# Reading a TRM61 surface with a nanobody

One lysine on the target meets all three binding loops of a nanobody, offering its charge to the first, its backbone to the second and a packing surface to the third. The target is a tRNA (adenine(58)-N(1))-methyltransferase catalytic subunit TRM61 C-terminal domain-containing protein from the TACK group, and the binder is a 126-residue VHH. All structures and outcomes here are computed predictions, untested by experiment.

Target sequence: MKVEDGDYVLLYSSKRDKFLVKVKKGKILHTRLGYIKLDDVIGSEYGTEVLTNIGKKFKIARPTFLDFLMKFKRKTQVIYPKDLGLILIYSNVFPGAKVVESGTGSGVLTATLANFVRPSGLVISYEIRKEFIDIARKNLEKAGLEKWVILKNKDITEGIDEDDVDSVVLDMASPWLVVDHAYKALKHGGTLTCFVPTYNQVEKMLKILHSSDFIDILLLDGMVRYYEVKPYAIRPKMHMVGHTGFIIVAKKP

Starting binder: EVQLVESGGGLVQPGGSLRLSCAASGRTFSDNSMAWFRQAPGQEREFVAGIHWNGLLKLYADSVRGRFTNSRDNSKNTLYLQMNSLRAEDTAVYYCAALGKNLFTYGTDEKDYDYWGQGTLVTVSS

Co-folded model of the target and the binder:
Amino acid sequence: MKVEDGDYVLLYSSKRDKFLVKVKKGKILHTRLGYIKLDDVIGSEYGTEVLTNIGKKFKIARPTFLDFLMKFKRKTQVIYPKDLGLILIYSNVFPGAKVVESGTGSGVLTATLANFVRPSGLVISYEIRKEFIDIARKNLEKAGLEKWVILKNKDITEGIDEDDVDSVVLDMASPWLVVDHAYKALKHGGTLTCFVPTYNQVEKMLKILHSSDFIDILLLDGMVRYYEVKPYAIRPKMHMVGHTGFIIVAKKP
Amino acid sequence: EVQLVESGGGLVQPGGSLRLSCAASGRTFSDNSMAWFRQAPGQEREFVAGIHWNGLLKLYADSVRGRFTNSRDNSKNTLYLQMNSLRAEDTAVYYCAALGKNLFTYGTDEKDYDYWGQGTLVTVSS
């Protein structure tokens, strides 16, 4: 498989010196290890190397979905990969699913959902701020996910236009205002998932869920410990991100 | 690059049924969300029905909901509009349209649709 003009590639020398770049004729990538003419990357096979002007080596790699996510333009707080993974599993998102999401934000959760409903599914994402929709659009295009996303500049608390939805996923300040709308929109057997940062928001959400017809309510958060990866220095990293948010999940019977 | 040809129009009595077809040619049809619009004499063109490229979303104007059914057959590159319980106010030229380059939208605004057929006349009269 060869790199084509306009492809995104990962150019890797080390964890410090790795770059997700869109290759284009005539463009130059400047690094602390010298520069790379992207003309030299076009037509190269993945897994081979390109040299900087001073002879330093970069591997040409196919980007992963996470490589794209980590390079999204961000104007909002974003959900960490560990939480994205938990949301995917507990929301029962699958290829072909119809998923309603709010709020879009910078599009990190939106892209994650879109990646997992391919090839035949769809994510419909609600966002009240036009500015964030514009950011999310660009991020989704970068990741090649635009076909699987509809972006709606609309307040989801006023209602969900879609029906027969497999999963509703809420990343917004007041998800309890959406519970009744979500119940109506969901198929029987569908899930409602939300991500909130505070105990106060959890309390409000749980009160509404317990008074609703949703069942099997689950509350969790997740923590991930990173380790040093060098032989003879394998130990937990000195800094660990603590609490990032709570995940609440419920089912429509 | 998408060329659209409507067919199936004609004269029908009130309460009757008619099925419109829209044959697409050119680029791969299966990647385009599609819609039906109509224009009665002296009126502005109005949205009738829409269908997402993967079939998961269908939209209908309030005036036709429950009476018209939109569908697509990607193996035949054809969009259909089944019209039941027809009324005199359904008399119009019906247009098939395909969504353009903005894949993030799917709506009722004709400005979002870049490709249009020539139309087929439906007359509902006793």
């Amino acid at each position: 498989m060869k790199v084509e003009d306009g492809d995104y590639v990962l150019l890797y020398s080390s964890k410090r010196d790795k770059f997700l770049v869109k290759v284009k004729k005539g463009k130059i990538l400047h690094t602390r290890l010298g520069y790379i003419k992207l003309d030299d990357v076009i037509g190269s096979e993945y897994g081979t190397e390109v040299l900087t002007n001073i002879g330093k080596k970069f591997k040409i790699a196919r980007p992963t979905f996470l490589d794209f996510l980590m390079k999204f333009k961000r104007k909002t707080q974003v959900i960490y990969p560990k939480d994205l993974g938990l949301i995917l599993i507990y929301s029962n998102v699958f290829p072909g699913a119809k998923v309603v999401e709010s709020g879009t934000g910078s599009g990190v959760l939106t892209a994650t959902l879109a990646n997992f409903v391919r090839p035949s599914g769809l994510v419909i994402s609600y966002e009240i701020r036009k500015e964030f929709i514009d950011i999310a659009r660009k991020n989704l295009e970068k990741a090649g996910l635009e076909k699987w996303v509809i972006l709606k500049n609309k307040d989801i608390t006023e209602g969900i236009d879609e029906d027969d939805v497999d999963s509703v996923v809420l990343d917004m300040a007041s998800p309890w205002l959406v519970v009744d709308h979500a119940y109506k929109a969901l198929k029987h057997g569908g899930t409602l998932t939300c991500f909130v940062p505070t105990y106060n928001q959890v309390e409000k959400m749980l009160k509404i869920l317990h008074s609703s017809d949703f069942i099997d309510i689950l509350l969790l958060d997740g923590m991930v410990r990173y380790y040093e990866v060098k032989p003879y220095a394998i130990r937990p990293k000195m800094h660990m991100v603590g609490h990032t948010g709570f995940i609440i999940v419920a089912k429509k019977p | 690059e998408v060329q659209l040809v409507e067919s199936g129009g004609g004269l029908v009595q009130p309460g009757g049924s008619l099925r419109l077809s829209c044959a697409a040619s050119g680029r791969t049809f299966s990647d385009n969300s599609m819609a039906w619009f109509r224009q009665a004499p002296g009126q502005e063109r109005e949205f009738v029905a829409g269908i997402h490229w993967n079939g998961l979303l269908k939209l209908y104007a309030d005036s036709v909901r429950g009476r018209f059914t939109n569908s697509r057959d990607n193996s035949k590159n054809t969009l259909y509009l089944q019209m039941n319980s027809l009324r005199a106010e359904d008399t119009a030229v019906y247009y098939c349209a395909a969504l353009g380059k903005n894949l993030f939208t799917y709506g009722t605004d004709e400005k979002d649709y870049d490709y249009w057929g020539q139309g087929t006349l439906v007359t509902v009269s006793s």

Numbering runs sequentially along each chain, without an antibody scheme. The lysine is target Lys147, in a loop that meets binder Asp31 of CDR1, Trp53 of CDR2 and Leu103 of CDR3. Each round mutates the parent sequence, meaning the best design so far.

## Round 1: Leu103Pro

With Leu103Pro, the binder is predicted to bind much as before. Leucine at this CDR3 position rests against target Glu146 and Lys147, whereas proline keeps only Glu146. A stiffer loop may offset the lost contact, but without a net gain the mutation is not adopted.

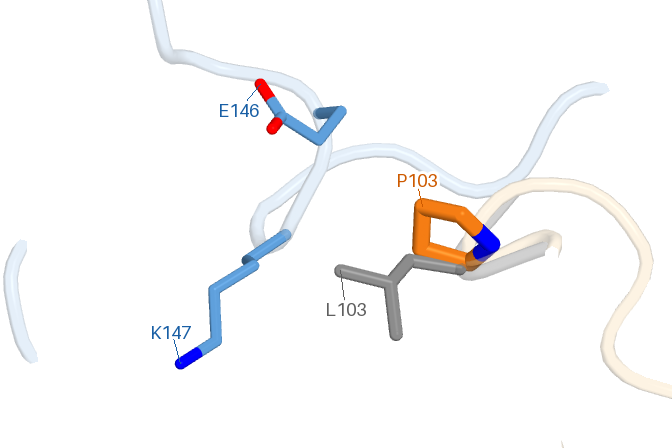
Leu103Pro beside target Glu146 and Lys147, with the old side chain gray, the new one orange and target residues blue. In every panel, a dashed line is a polar contact in that particular model; a bond that most other predictions lack is treated as absent in the text.

## Round 2: Phe104Asn

With Phe104Asn, the binder likely ranks below the parent sequence in predicted binding. Phe104 of CDR3 lies among target helix residues Arg137, Leu140 and Glu141, loop residue Glu146 and strand residues Val149 and Leu151, and shares a backbone hydrogen bond with Leu151. The variant cannot be placed reliably, plausibly because a small amide cannot replace so broad a ring. Phenylalanine stays.

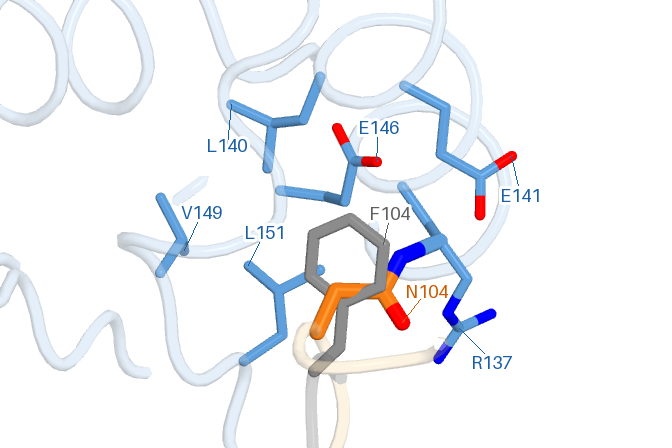
Phe104Asn among target Arg137, Leu140, Glu141, Glu146, Val149 and Leu151.

## Round 3: His52Ile

The predicted binding verdict for His52Ile is steady. In CDR2, histidine touches target Leu122, and isoleucine reaches both Leu122 and Ile150. A hydrocarbon suits these strand residues, yet the added contact brings no clear benefit, so histidine remains.

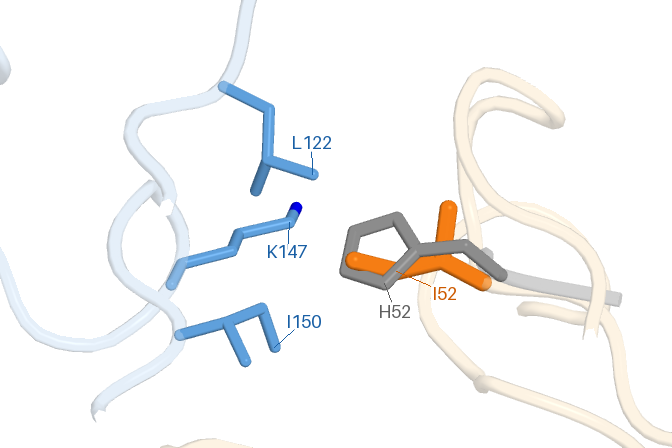
His52Ile near target Leu122, Lys147 and Ile150.

## Round 4: Leu56Glu

Set against the parent sequence, the Leu56Glu variant shows inferior computed binding. Leu56 of CDR2 lies against target Gly121, while its backbone hydrogen-bonds to target Lys98. Glutamate yields no dependable model of the complex and is dropped. A carboxylate may be costly to strip of water so close to the target backbone.

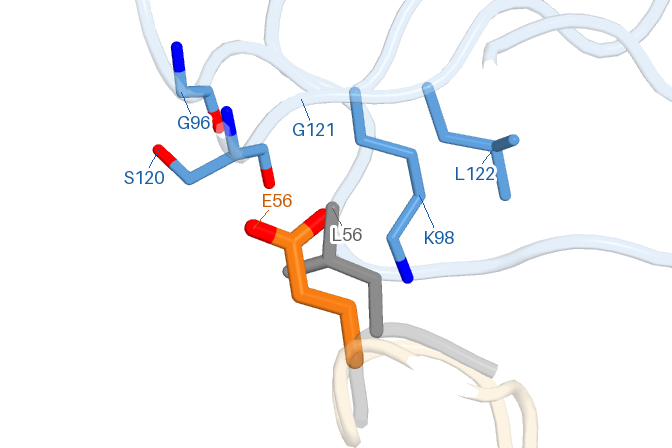
Leu56Glu overlaid on the parent sequence's pose, near target Lys98, Ser120, Gly121 and Leu122.

## Round 5: Leu56Phe

Predicted affinity following Leu56Phe decreases relative to the parent sequence. The variant's placement is uncertain, so leucine's contacts with target Gly121 and Lys98 cannot be traced in it. Since phenylalanine is also nonpolar, size and shape probably matter here too. Leucine is retained.

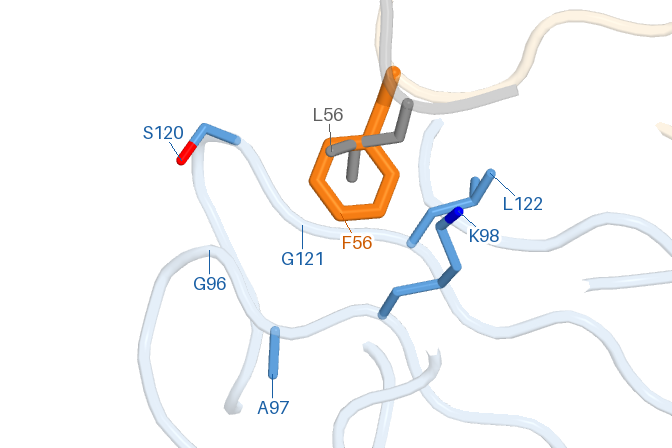
Leu56Phe near target Gly96, Ala97, Lys98 and Gly121.

## Round 6: Leu103Asp

With Leu103Asp, the binder may well bind less avidly, according to the prediction. Leucine's packing against target Glu146 and Lys147 gives way to an ill-defined complex. Aspartate offers little nonpolar surface and may be repelled by Glu146, despite the neighboring lysine. The parent sequence stands.

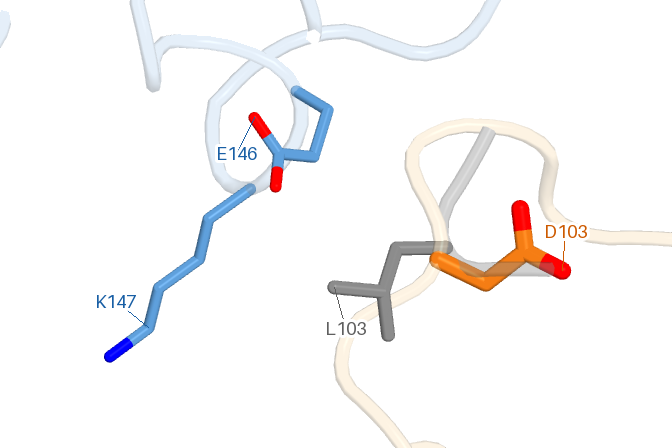
Leu103Asp beside target Glu146 and Lys147.

## Round 7: Phe104Ile

With Phe104Ile, the design is expected to rank below the parent sequence as a binder. No trustworthy arrangement replaces the ring's contacts between the target's helix and strand. Isoleucine is hydrophobic, but presumably too short and branched to fill the same space, and it is set aside.

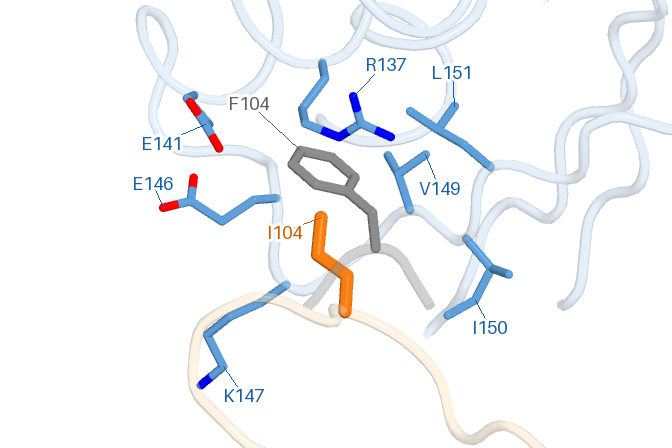
Phe104Ile overlaid on the parent sequence's pose, near target Arg137, Glu141, Val149 and Leu151.

## Round 8: Leu103Ile

For Leu103Ile, the computed verdict is worsened binding, and leucine stays. The isomer has no settled position against target Glu146 and Lys147, so contacts cannot explain the loss. Moving the branch next to the backbone may disturb the shape of CDR3.

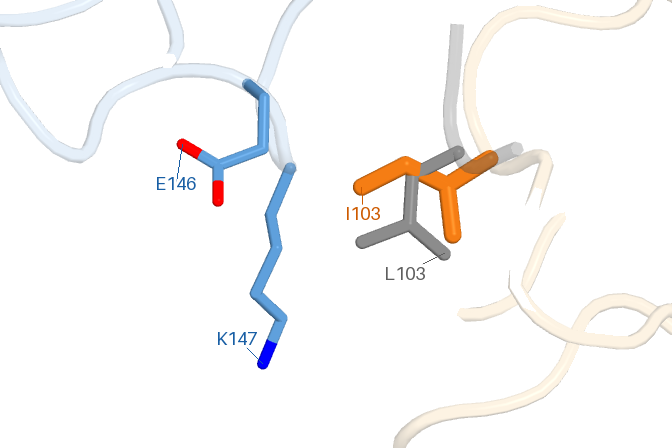
Leu103Ile next to target Glu146 and Lys147.

## Round 9: Phe104Pro

Compared with the parent sequence, Phe104Pro is inferior in modelled binding and is discarded. Its bound geometry is unresolved. Proline removes the aromatic ring and the backbone NH, which could cost both the packing around target Leu140 and Val149 and the hydrogen bond with target Leu151.

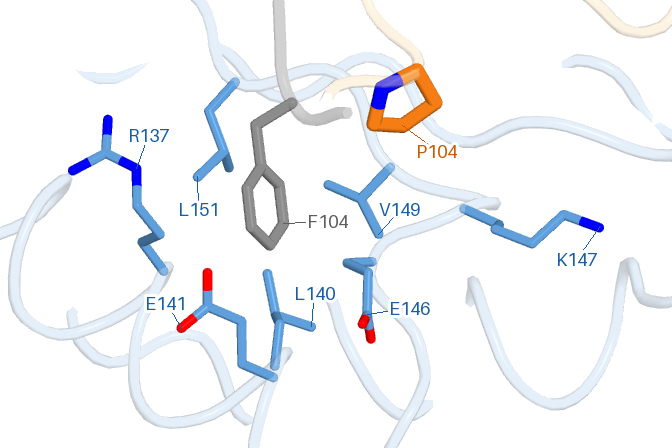
Phe104Pro overlaid on the parent sequence's pose, near target Arg137, Leu140, Val149 and Leu151.

## Round 10: Leu103Tyr

Following Leu103Tyr, predicted affinity increases over that of the parent sequence. Tyrosine meets the same target residues as leucine, Glu146 and Lys147, so no new partner explains the gain. Its flat ring may cover their methylene groups better, with a hydroxyl that tolerates the charged surroundings. Leu103Tyr is carried forward.

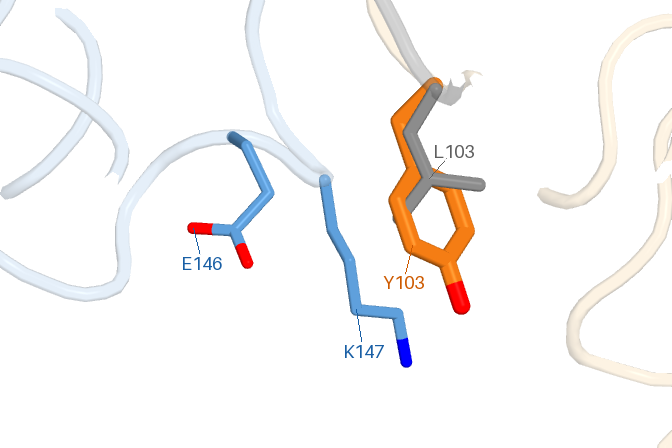
Leu103Tyr beside target Glu146 and Lys147.

## Round 11: Leu57Gln

With Leu57Gln, the binder is expected to bind far less avidly. In the current parent sequence, Leu57 of CDR2 leans on target Leu122 and Glu162, whereas the glutamine variant finds no convincing fit. An amide is probably a poor partner for the nonpolar Leu122, and leucine is kept.

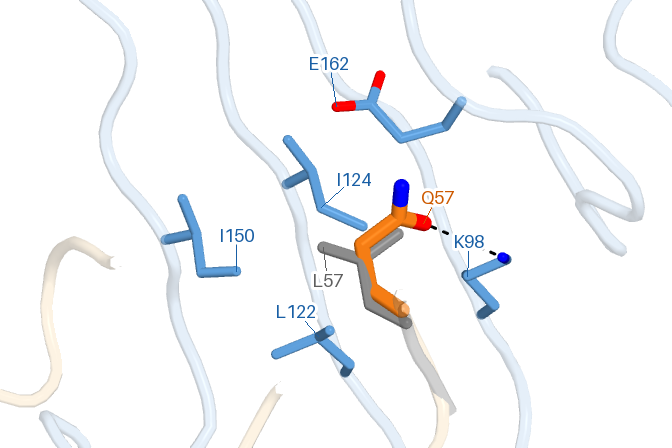
Leu57Gln near target Lys98, Leu122, Ile124, Ile150 and Glu162.

## Round 12: Asp31Asn

With Asp31Asn, the binder likely ranks alongside the parent sequence in predicted binding. The CDR1 salt bridge to target Lys147 dwindles to a glancing contact, and binder Leu57 also loses its contact with target Leu122. The ion pair may barely repay the cost of shedding water, though the contacts leave unclear why both losses are tolerated. Aspartate remains.

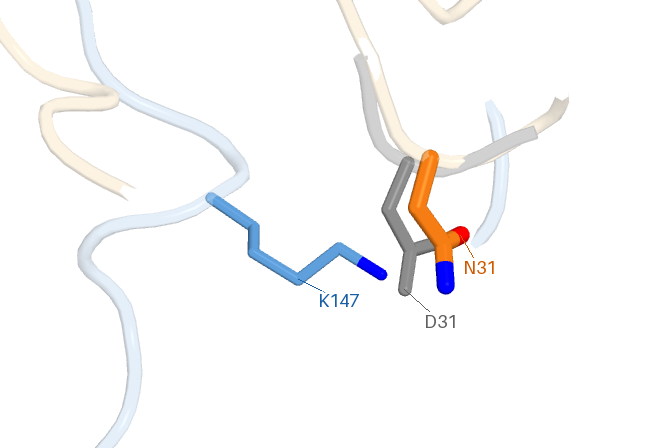
Asp31Asn beside target Lys147.

## Round 13: Trp53Leu

The modelled verdict on Trp53Leu is weaker binding. Trp53 of CDR2 lies against target Lys147 and Trp148 and hydrogen-bonds to the Lys147 backbone. The leucine variant cannot be positioned with confidence, perhaps because it lacks both the indole's broad face and its NH donor. Tryptophan stays.

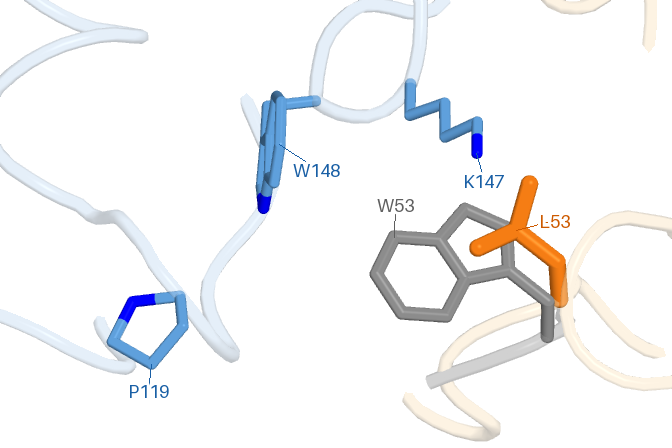
Trp53Leu near target Pro119, Lys147 and Trp148.

## Round 14: Thr105Asp

Set against the parent sequence, Thr105Asp shows superior predicted binding. Threonine at this CDR3 position has no lasting contact with the target, while aspartate forms a salt bridge with Arg137 on the target helix. That pairing, at the edge of the site holding binder Phe104, probably supplies the gain. The parent sequence now carries Leu103Tyr+Thr105Asp.

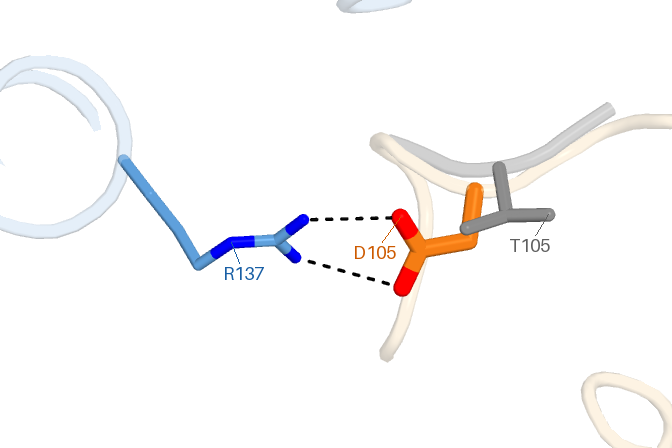
Thr105Asp beside target Arg137.

## Round 15: Phe104Tyr

Computed affinity following Phe104Tyr falls far below that of the parent sequence. Only a hydroxyl is added, yet phenylalanine's extensive contacts give way to a complex with no reliable geometry. The space by target Leu140, Val149 and Leu151 may lack room or a hydrogen-bond partner for that group. Phenylalanine is retained.

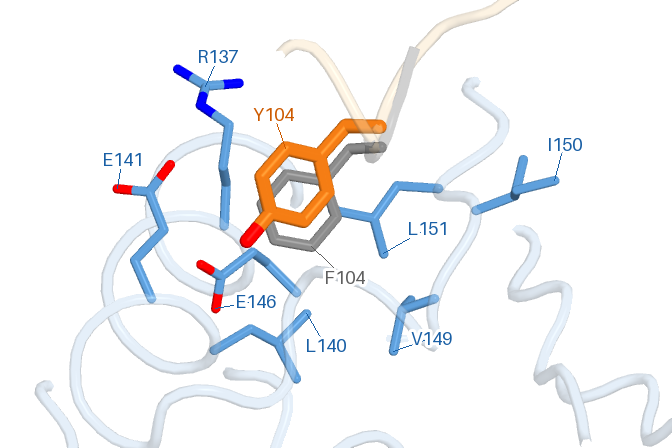
Phe104Tyr among target Arg137, Leu140, Glu141, Val149 and Leu151.

## Round 16: Tyr106Phe

With Tyr106Phe, the binder is predicted to bind more avidly. Both rings at this CDR3 position rest on target Ile150, so the contacts alone do not explain the difference. Removing the hydroxyl may make the ring easier to bury against that nonpolar strand residue. The mutation is adopted.

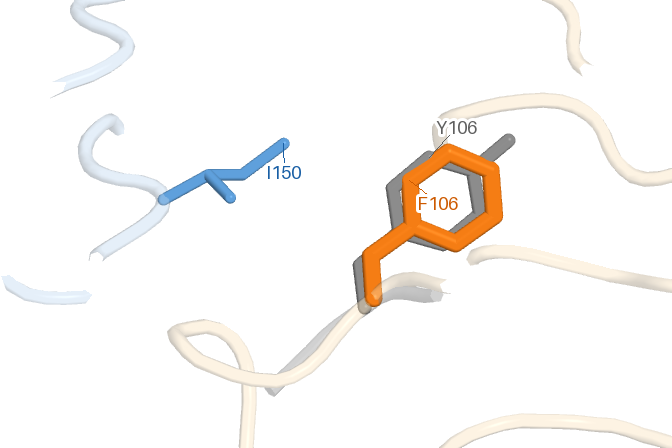
Tyr106Phe beside target Ile150.

## The resulting design: Leu103Tyr+Thr105Asp+Tyr106Phe

The best design overall carries three CDR3 mutations. It ranks far above the starting binder in predicted binding, and its interface is modelled with confidence.

Final binder: EVQLVESGGGLVQPGGSLRLSCAASGRTFSDNSMAWFRQAPGQEREFVAGIHWNGLLKLYADSVRGRFTNSRDNSKNTLYLQMNSLRAEDTAVYYCAALGKNYFDFGTDEKDYDYWGQGTLVTVSS

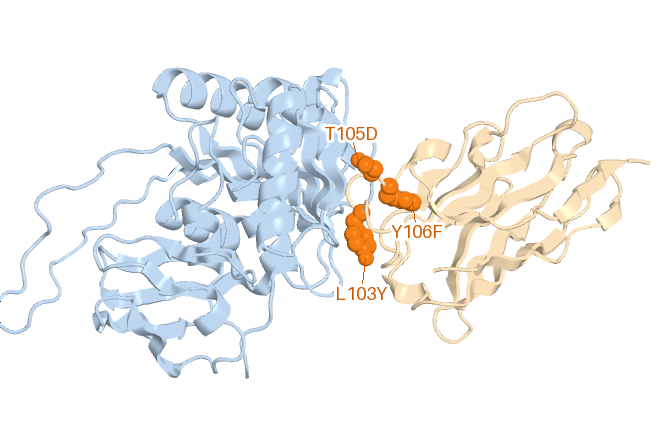
The final complex, with the target pale blue, the binder pale orange and the side chains of Leu103Tyr+Thr105Asp+Tyr106Phe as orange spheres.

## What the target asks of a binder

The predictions favor a CDR3 built around Phe104, with its ring between the target's helix and strand and its backbone paired with target Leu151. Around it, they prefer tyrosine at 103 against target Glu146 and Lys147, aspartate at 105 opposite target Arg137, and phenylalanine at 106 on target Ile150. An aromatic hydroxyl thus appears welcome beside the charged loop and unwelcome against the nonpolar strand.

In CDR2, they favor keeping Trp53 against target Lys147 and Trp148, Leu56 against target Gly121, and Leu57 near target Leu122. Binder Asn54 hydrogen-bonds to the backbone of target Ser120 and Gly121, although no round tests its importance. Binder positions 31 and 52 look more forgiving, accepting asparagine and isoleucine respectively.

The substitutions predicted to weaken binding are leucine at 53, glutamate or phenylalanine at 56, aspartate or isoleucine at 103, and asparagine, isoleucine or proline at 104. The largest computed penalties come from putting a polar group on a nonpolar contact, as glutamine does at 57 and tyrosine does at 104.